The target was a ChsH2 rubredoxin-like zinc ribbon domain-containing protein from Archaea.

Target sequence: MNFESELSQGDFYIPECTECMKIVWPPSEFCNHCFGEVLLKKKVIEGKIIEFSRQGDAYFCLVEFEKEIRVMAKILKMPKIGQKVKISECGLINRNYFFHVV

Starting minibinder sequence: QPPVFSLNEIVILKLKDKTIKYKVIGPDPEDKNSYLLASAEGSDELYLLVETEDGEWKLWNKIGELVAIAKDKDGKLEIIEQ

Folding the sequences together gives this model.
């Protein structure tokens, strides 16, 4: 499973178990519920802001994808709870995921 | 109403067998219910601390995992595990 490789190329794919069809988050090669194989099934771009906090001239927020996965992302304009956003950039810095949204 | 936690304040999360310290780096004067925290030990990890309507505090890590639910007790957060 190449989650980090795809993320480093700017592509956010949802890991999903092939046996039970559950989303596996954090990403793992095997589902911890049924031990099924996990594949990168769907590329995702749009999410919803559920929480945020300001730092300086920017905001850090939790963005929910597929009603289930949440990641911390950076946004430059003050957001609102429930606001729809799109991934503008993603990847890895020092082995940590990063997301920027608009 | 004033913020619950101030910039650079050390927020302490008390677990059953250890204590974890965070530094407030993102208080918001217009939203006193959410805070950006950093590890106090030089990690580059960020957390969101958000107060619920019931007066509980949820601590979220960078990958959206809920790592703690706590209550504020005299400026210190104590985990309420059920």
């Amino acid at each position: 499973m190449n989650f980090e490789s795809e993320l480093s190329q700017g592509d956010f794919y949802i890991p999903e178990c092939t046996e039970c069809m559950k989303i596996v988050w954090p990403p793992s090669e095997f589902c911890n519920h049924c031990f099924g194989e996990v594949l990168l099934k769907k590329k995702v771009i749009e999410g919803k802001i559920i929480e945020f906090s300001r730092q300086g001239d920017a905001y850090f927020c939790l963005v929910e994808f597929e009603k289930e996965i949440r990641v911390m992302a950076k946004i430059l304009k003050m957001p609102k709870i429930g606001q729809k956003v799109k991934i503008s950039e993603c990847g890895l810095i020092n082995r940590n995921y990063f997301f920027h949204v608009v | 109403q004033p913020p619950v936690f101030s910039l650079n304040e050390i927020v302490i999360l008390k677990l059953k067998d250890k204590t974890i310290k965070y530094k407030v780096i993102g208080p918001d004067p217009e939203d006193k219910n959410s805070y950006l925290l950093a590890s106090a030990e030089g990690s580059d990890e960020l957390y969101l601390l958000v107060e619920t309507e019931d007066g509980e505090w949820k601590l979220w890590n960078k990958i959206g995992e809920l790592v703690a639910i706590a209550k504020d007790k005299d400026g210190k957060l104590e985990i309420i595990e059920q």

All structures and effects on binding described here were computed from a model of the interface, and none was measured.

The first trial made the replacements S34T, E41D and W60Y in the starting binder, the initial template. S34 had hydrogen-bonded to the backbone of target F52, W60 had rested against target L62 and R70, and E41 had no regular partner. This form was predicted to perform worse than the template. It could not be placed reliably on the target, perhaps because tyrosine covers less surface than tryptophan, though no replacement was isolated.

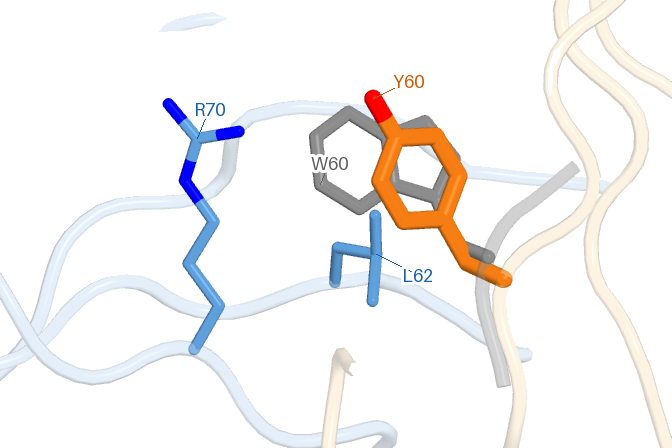
W60Y beside target L62 and R70, with the old side chain gray, the new one orange and target residues blue. Each close-up shows one of several predicted models, with close polar atoms joined by dashes; the text counts only contacts that most of the models share.

The second trial combined D28G, L48E and N61L. D28 had lain against target R54 and L48 against target S53 and L62, while N61 had grazed target L62 and M72. With these applied, predicted binding was reduced. No dependable complex emerged, and putting a charge in place of a packed leucine was one plausible cost.

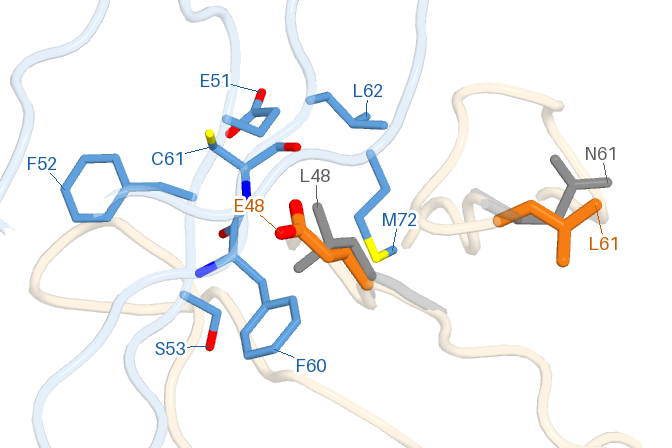
L48E and N61L, overlaid on the template's pose, near target S53, L62 and M72.

Next came G26I, Y35L and N61H. The backbone of G26 had hydrogen-bonded to target S53, whereas Y35 and N61 had only brushed the target. The predicted outcome was a loss of affinity. The binder's placement became uncertain, possibly because isoleucine crowded a spot where glycine had allowed a close approach.

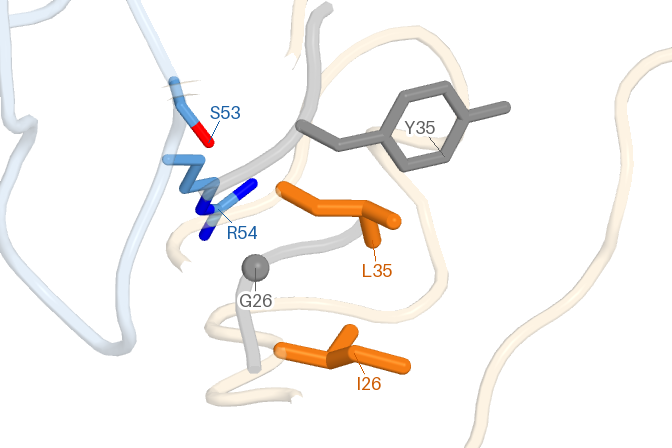
G26I and Y35L beside target S53 and R54.

The fourth trial joined Y35W and L36E to N61H. Of the old residues, only L36 had been closely engaged, touching target Q55 and F60 and bonding through its backbone to target S53. Binding was expected to be weaker than the template's. No convincing arrangement was found, and glutamate may have been a poor neighbour for the target's F60 ring.

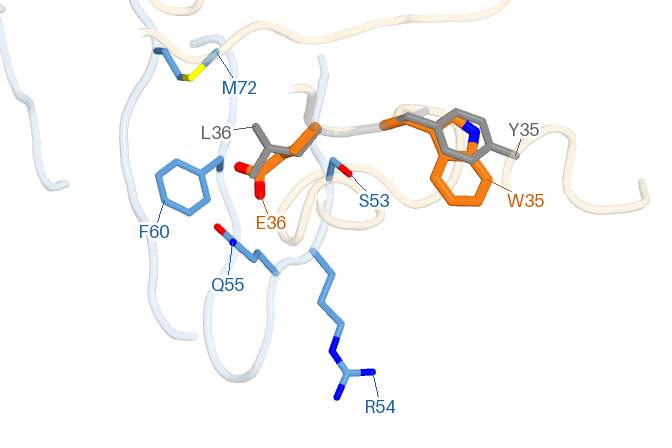
L36E and Y35W, overlaid on the template's pose, near target S53, Q55 and F60.

The fifth trial made L36T, L48S and I63V. Both leucines had met the target around S53, while I63 had contacted target P26 and Y97 and made a backbone hydrogen bond to target W25. Affinity was predicted to decrease. The bound geometry was unresolved, but all three side chains shrank and two became polar, suggesting a loss of hydrophobic packing.

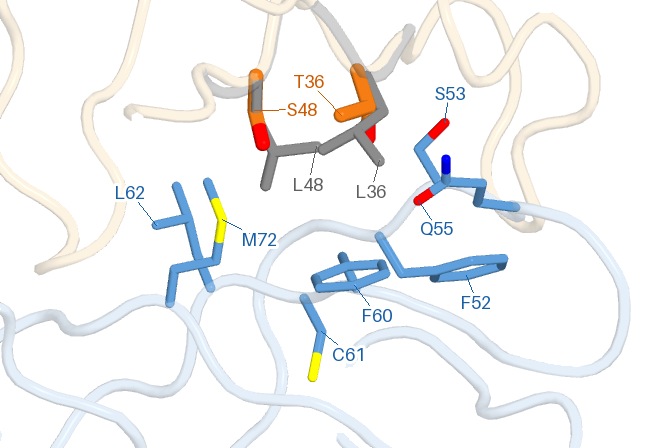
L48S and L36T, overlaid on the template's pose, near target S53, F60 and L62.

The sixth trial introduced D31R, L36I and K62Q. D31 had scarcely reached target F52, L36 had met target S53, Q55 and F60, and K62 had touched target M72 and N96. This form was predicted to outperform the template, and it took over that role. R31 lay against target F52 and hydrogen-bonded to its backbone, I36 contacted target S53 and F60, and Q62 retained the packing and backbone pairing with target M72. Arginine's reach may have helped, although the three effects could not be separated.

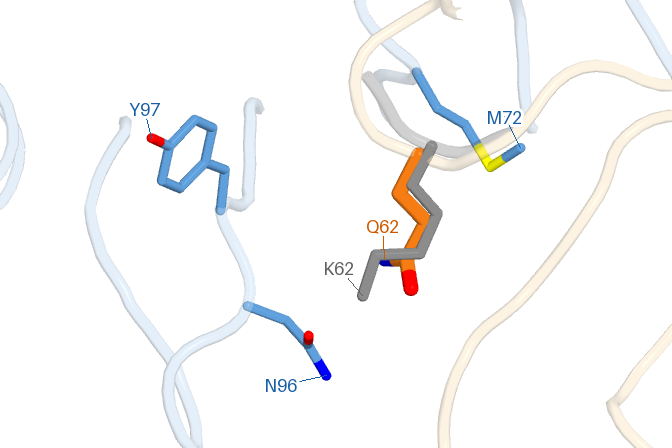
K62Q beside target M72, N96 and Y97.

W60F was then tried alone, changing the ring that sat against target L62 and R70. With it applied, modelled binding was reduced. The complex lost its well-defined arrangement. Together with the earlier tyrosine variant, this suggested that the site needed tryptophan's broad double ring, and that being aromatic was not enough.

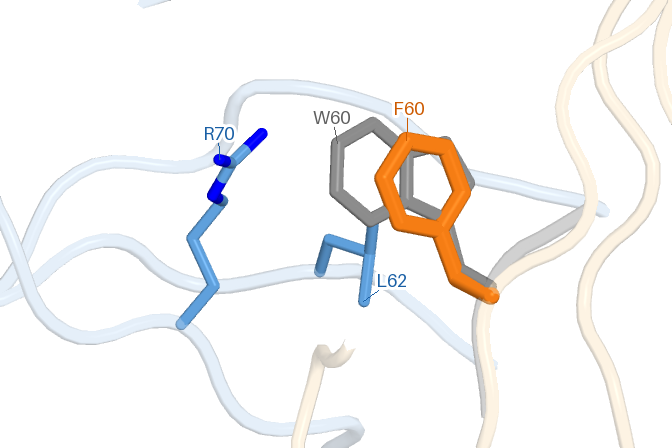
W60F beside target L62 and R70.

The eighth trial made E30Y, R31G and D44F. R31 had engaged target F52, while E30 had skimmed target M78, and D44 target N94 and N96. A loss of affinity was predicted. No trustworthy contacts could be read, but removal of the arginine side chain was a likely contributor.

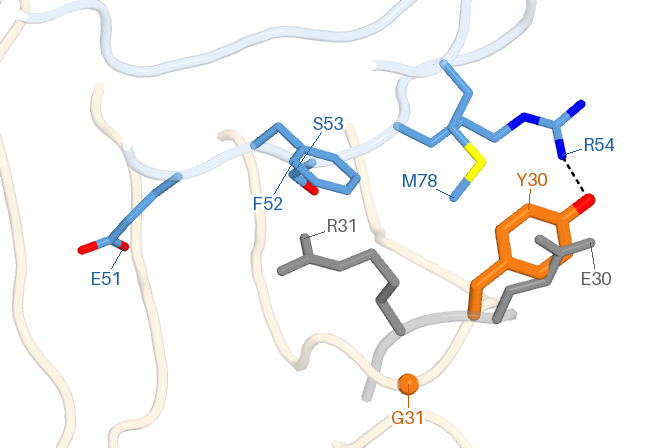
R31G and E30Y near target E51, F52 and M78.

The ninth trial made P27V in the binder's second strand, where proline had lightly touched target R54. Binding was expected to be far stronger than the template's, and the variant became the new template. V27 formed a backbone-to-backbone hydrogen bond with target R54. Proline lacks an amide hydrogen and fits strands poorly, so valine probably let the two backbones pair. Elsewhere, binder L48 gained contact with target F52, while G26 lost its bond to target S53 and I36 its contact with target F60.

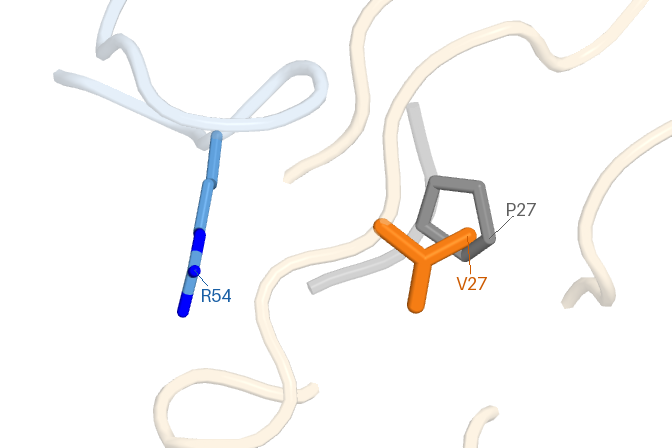
P27V beside target R54.

The tenth trial combined V27A, R31H and E65M. V27 had paired with target R54, E65 had touched target P26, and R31 by now had a salt bridge to target E51 as well as its hold on target F52. Affinity was predicted to stay about the same, and the template was kept. A27 preserved the backbone bond, H31 hydrogen-bonded to target E51 and F52, and M65 still met target P26. Binder I36 gained contacts as I25 lost one. The new residues apparently did much the same jobs as the old.

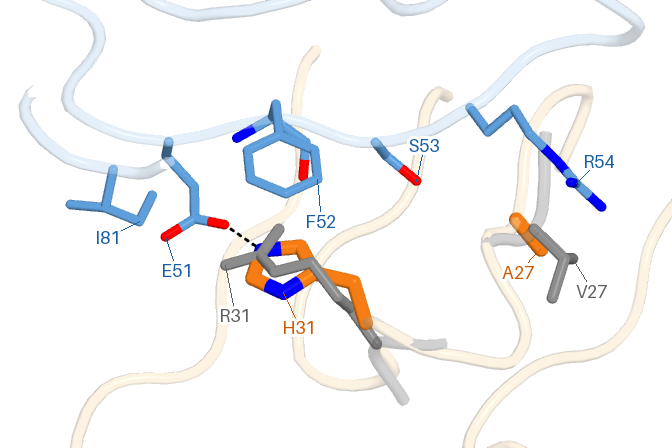
R31H and V27A near target E51, F52 and R54.

Then came V4I, E30S and V67I. Neither valine had a consistent target partner, and E30 had only grazed target M78. This form performed better in the prediction and was carried forward as the template. The new residues were no more engaged than the old, so their own contacts did not explain the gain. Elsewhere, binder D28 met target S53, I36 regained target F60, and Q62 bonded to the backbone of target Y97, while D44 lost a bond to target N96.

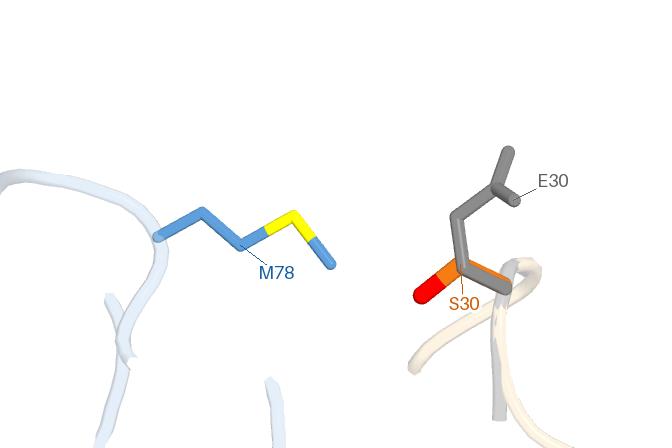
E30S beside target M78.

The twelfth trial made S6K, R31E and E45H. S6 had no stable contact, R31 had held target E51 and F52, and E45 had brushed target N96. With these applied, computed binding was reduced. K6 and H45 stayed peripheral, but E31 let go of the target, binder D28 lost its packing and D44 lost a bond to target N94. Repulsion between E31 and the target's E51 was a likely cause.

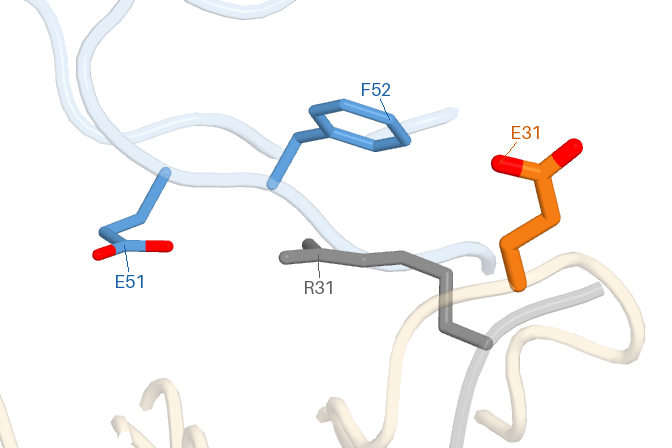
R31E beside target E51 and F52.

The thirteenth trial, I25F, changed a residue that had leaned on target Q55. The predicted result was a loss of affinity. F25 kept that contact, but binder D28, S34 and Y35 each lost an interaction with target S53. The bulkier ring may have nudged the neighbouring strands out of position.

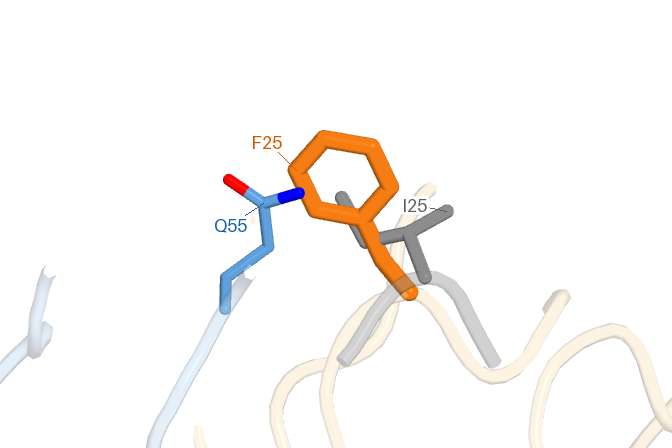
I25F beside target Q55.

The fourteenth trial combined I25V, L48K and W60G. I25 had touched target Q55, L48 had spanned target E51, F52 and S53, and W60 had covered target L62 and R70. Binding was expected to be far weaker than the template's. The binder had no reliable placement, probably reflecting the missing ring and a charge at a packed site, though the blame could not be divided.

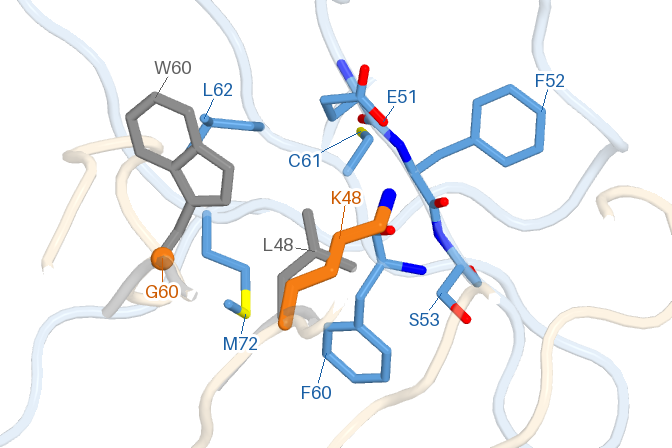
L48K and W60G, overlaid on the template's pose, near target E51, F52, S53 and L62.

R31E was next made on its own, replacing the arginine that had bridged to target E51 and engaged target F52. Affinity was predicted to fall sharply. E31 found no lasting partner, and binder S34 and L48 each lost an interaction with target S53. This isolated position 31 and supported the inference that a negative charge was unwelcome beside target E51. The contacts did not clearly explain why the drop had been milder with S6K and E45H present.

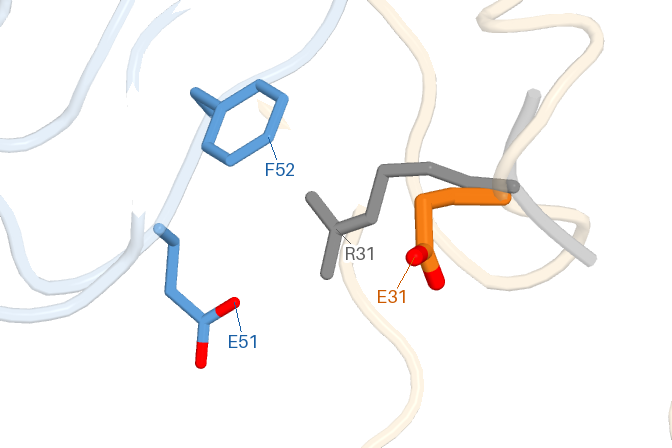
R31E near target E51 and F52.

The sixteenth trial was S34Y. The serine had hydrogen-bonded to the backbone of target F52 and to target S53. This form was predicted to perform far worse than the template. No credible bound arrangement remained. Tyrosine also has a hydroxyl, but carries it on a large ring that probably could not fit where serine had.

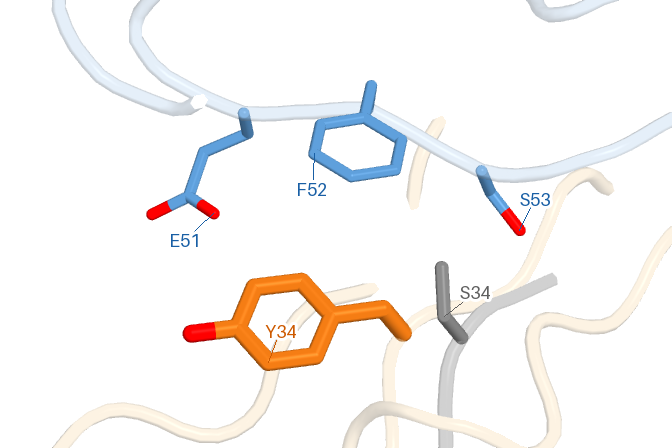
S34Y beside target E51, F52 and S53.

The seventeenth trial made E9D in the binder's first strand, at a residue with no persistent target contact. With it applied, predicted binding was maintained, and the template stood. D9 was equally uninvolved, as might be expected for a conservative change outside the interface.

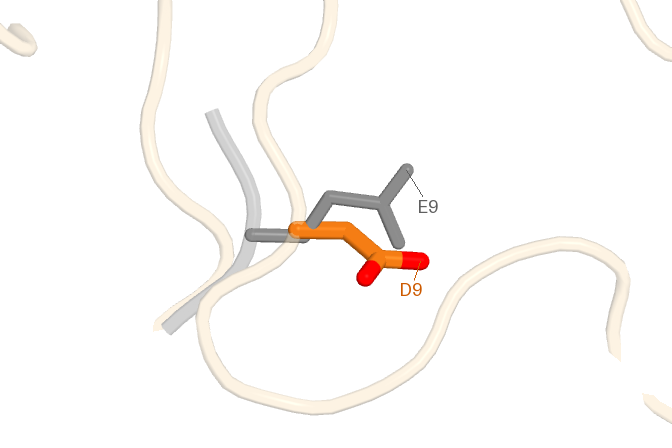
E9D, with no target residue near enough to be drawn.

The eighteenth trial was Q62L. The glutamine had packed and paired backbones with target M72, and had bonded to the backbone of target Y97. No real change in affinity was predicted, so the replacement was not adopted. The leucine kept both interactions with target M72 and traded the bond to target Y97 for contact with target N96, while binder I36 reached target Q55. Backbone pairing, shared by lysine, glutamine and leucine here, seemed to matter more than the side chain.

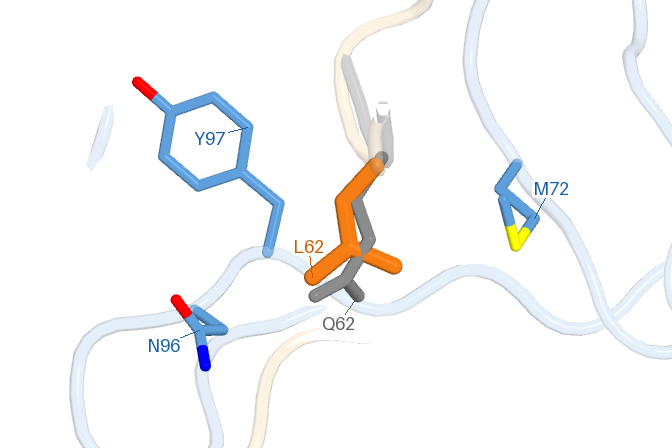
Q62L beside target M72, N96 and Y97.

The best design was the template from the eleventh trial, predicted to bind far better than the start and with a confidently modelled interface. It carried V4I, P27V, E30S, D31R, L36I, K62Q and V67I.

Final sequence: QPPIFSLNEIVILKLKDKTIKYKVIGVDPSRKNSYILASAEGSDELYLLVETEDGEWKLWNQIGELIAIAKDKDGKLEIIEQ

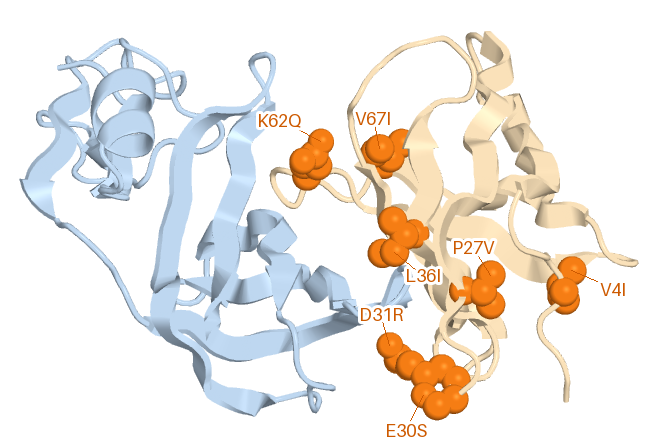
The whole final complex, with the target pale blue, the binder pale orange and side chains that differ from the start as orange spheres.

Overall, the predictions favored a binder that met the target's strands with backbone hydrogen bonds and packed side chains around them. Along target E51 to Q55, they favored a residue able to pair its backbone at binder position 27, such as valine, and arginine at 31 to reach target E51 and F52. Alanine and histidine, respectively, were tolerated there in a combined variant. They also favored a small serine at 34, isoleucine at 25 and, on evidence from combined replacements only, aliphatic side chains at 36 and 48.

Further along the interface, they favored binder W60 against target L62 and R70, with the backbone of binder residues 62 to 64 bonded to target M72, W25 and R70. The side chains at binder positions 62 and 65 appeared more forgiving. The predictions argued against proline at 27, glutamate at 31, aromatic bulk at 25 or 34 and a smaller ring at 60, and, less certainly, against charged or polar residues at 36 and 48.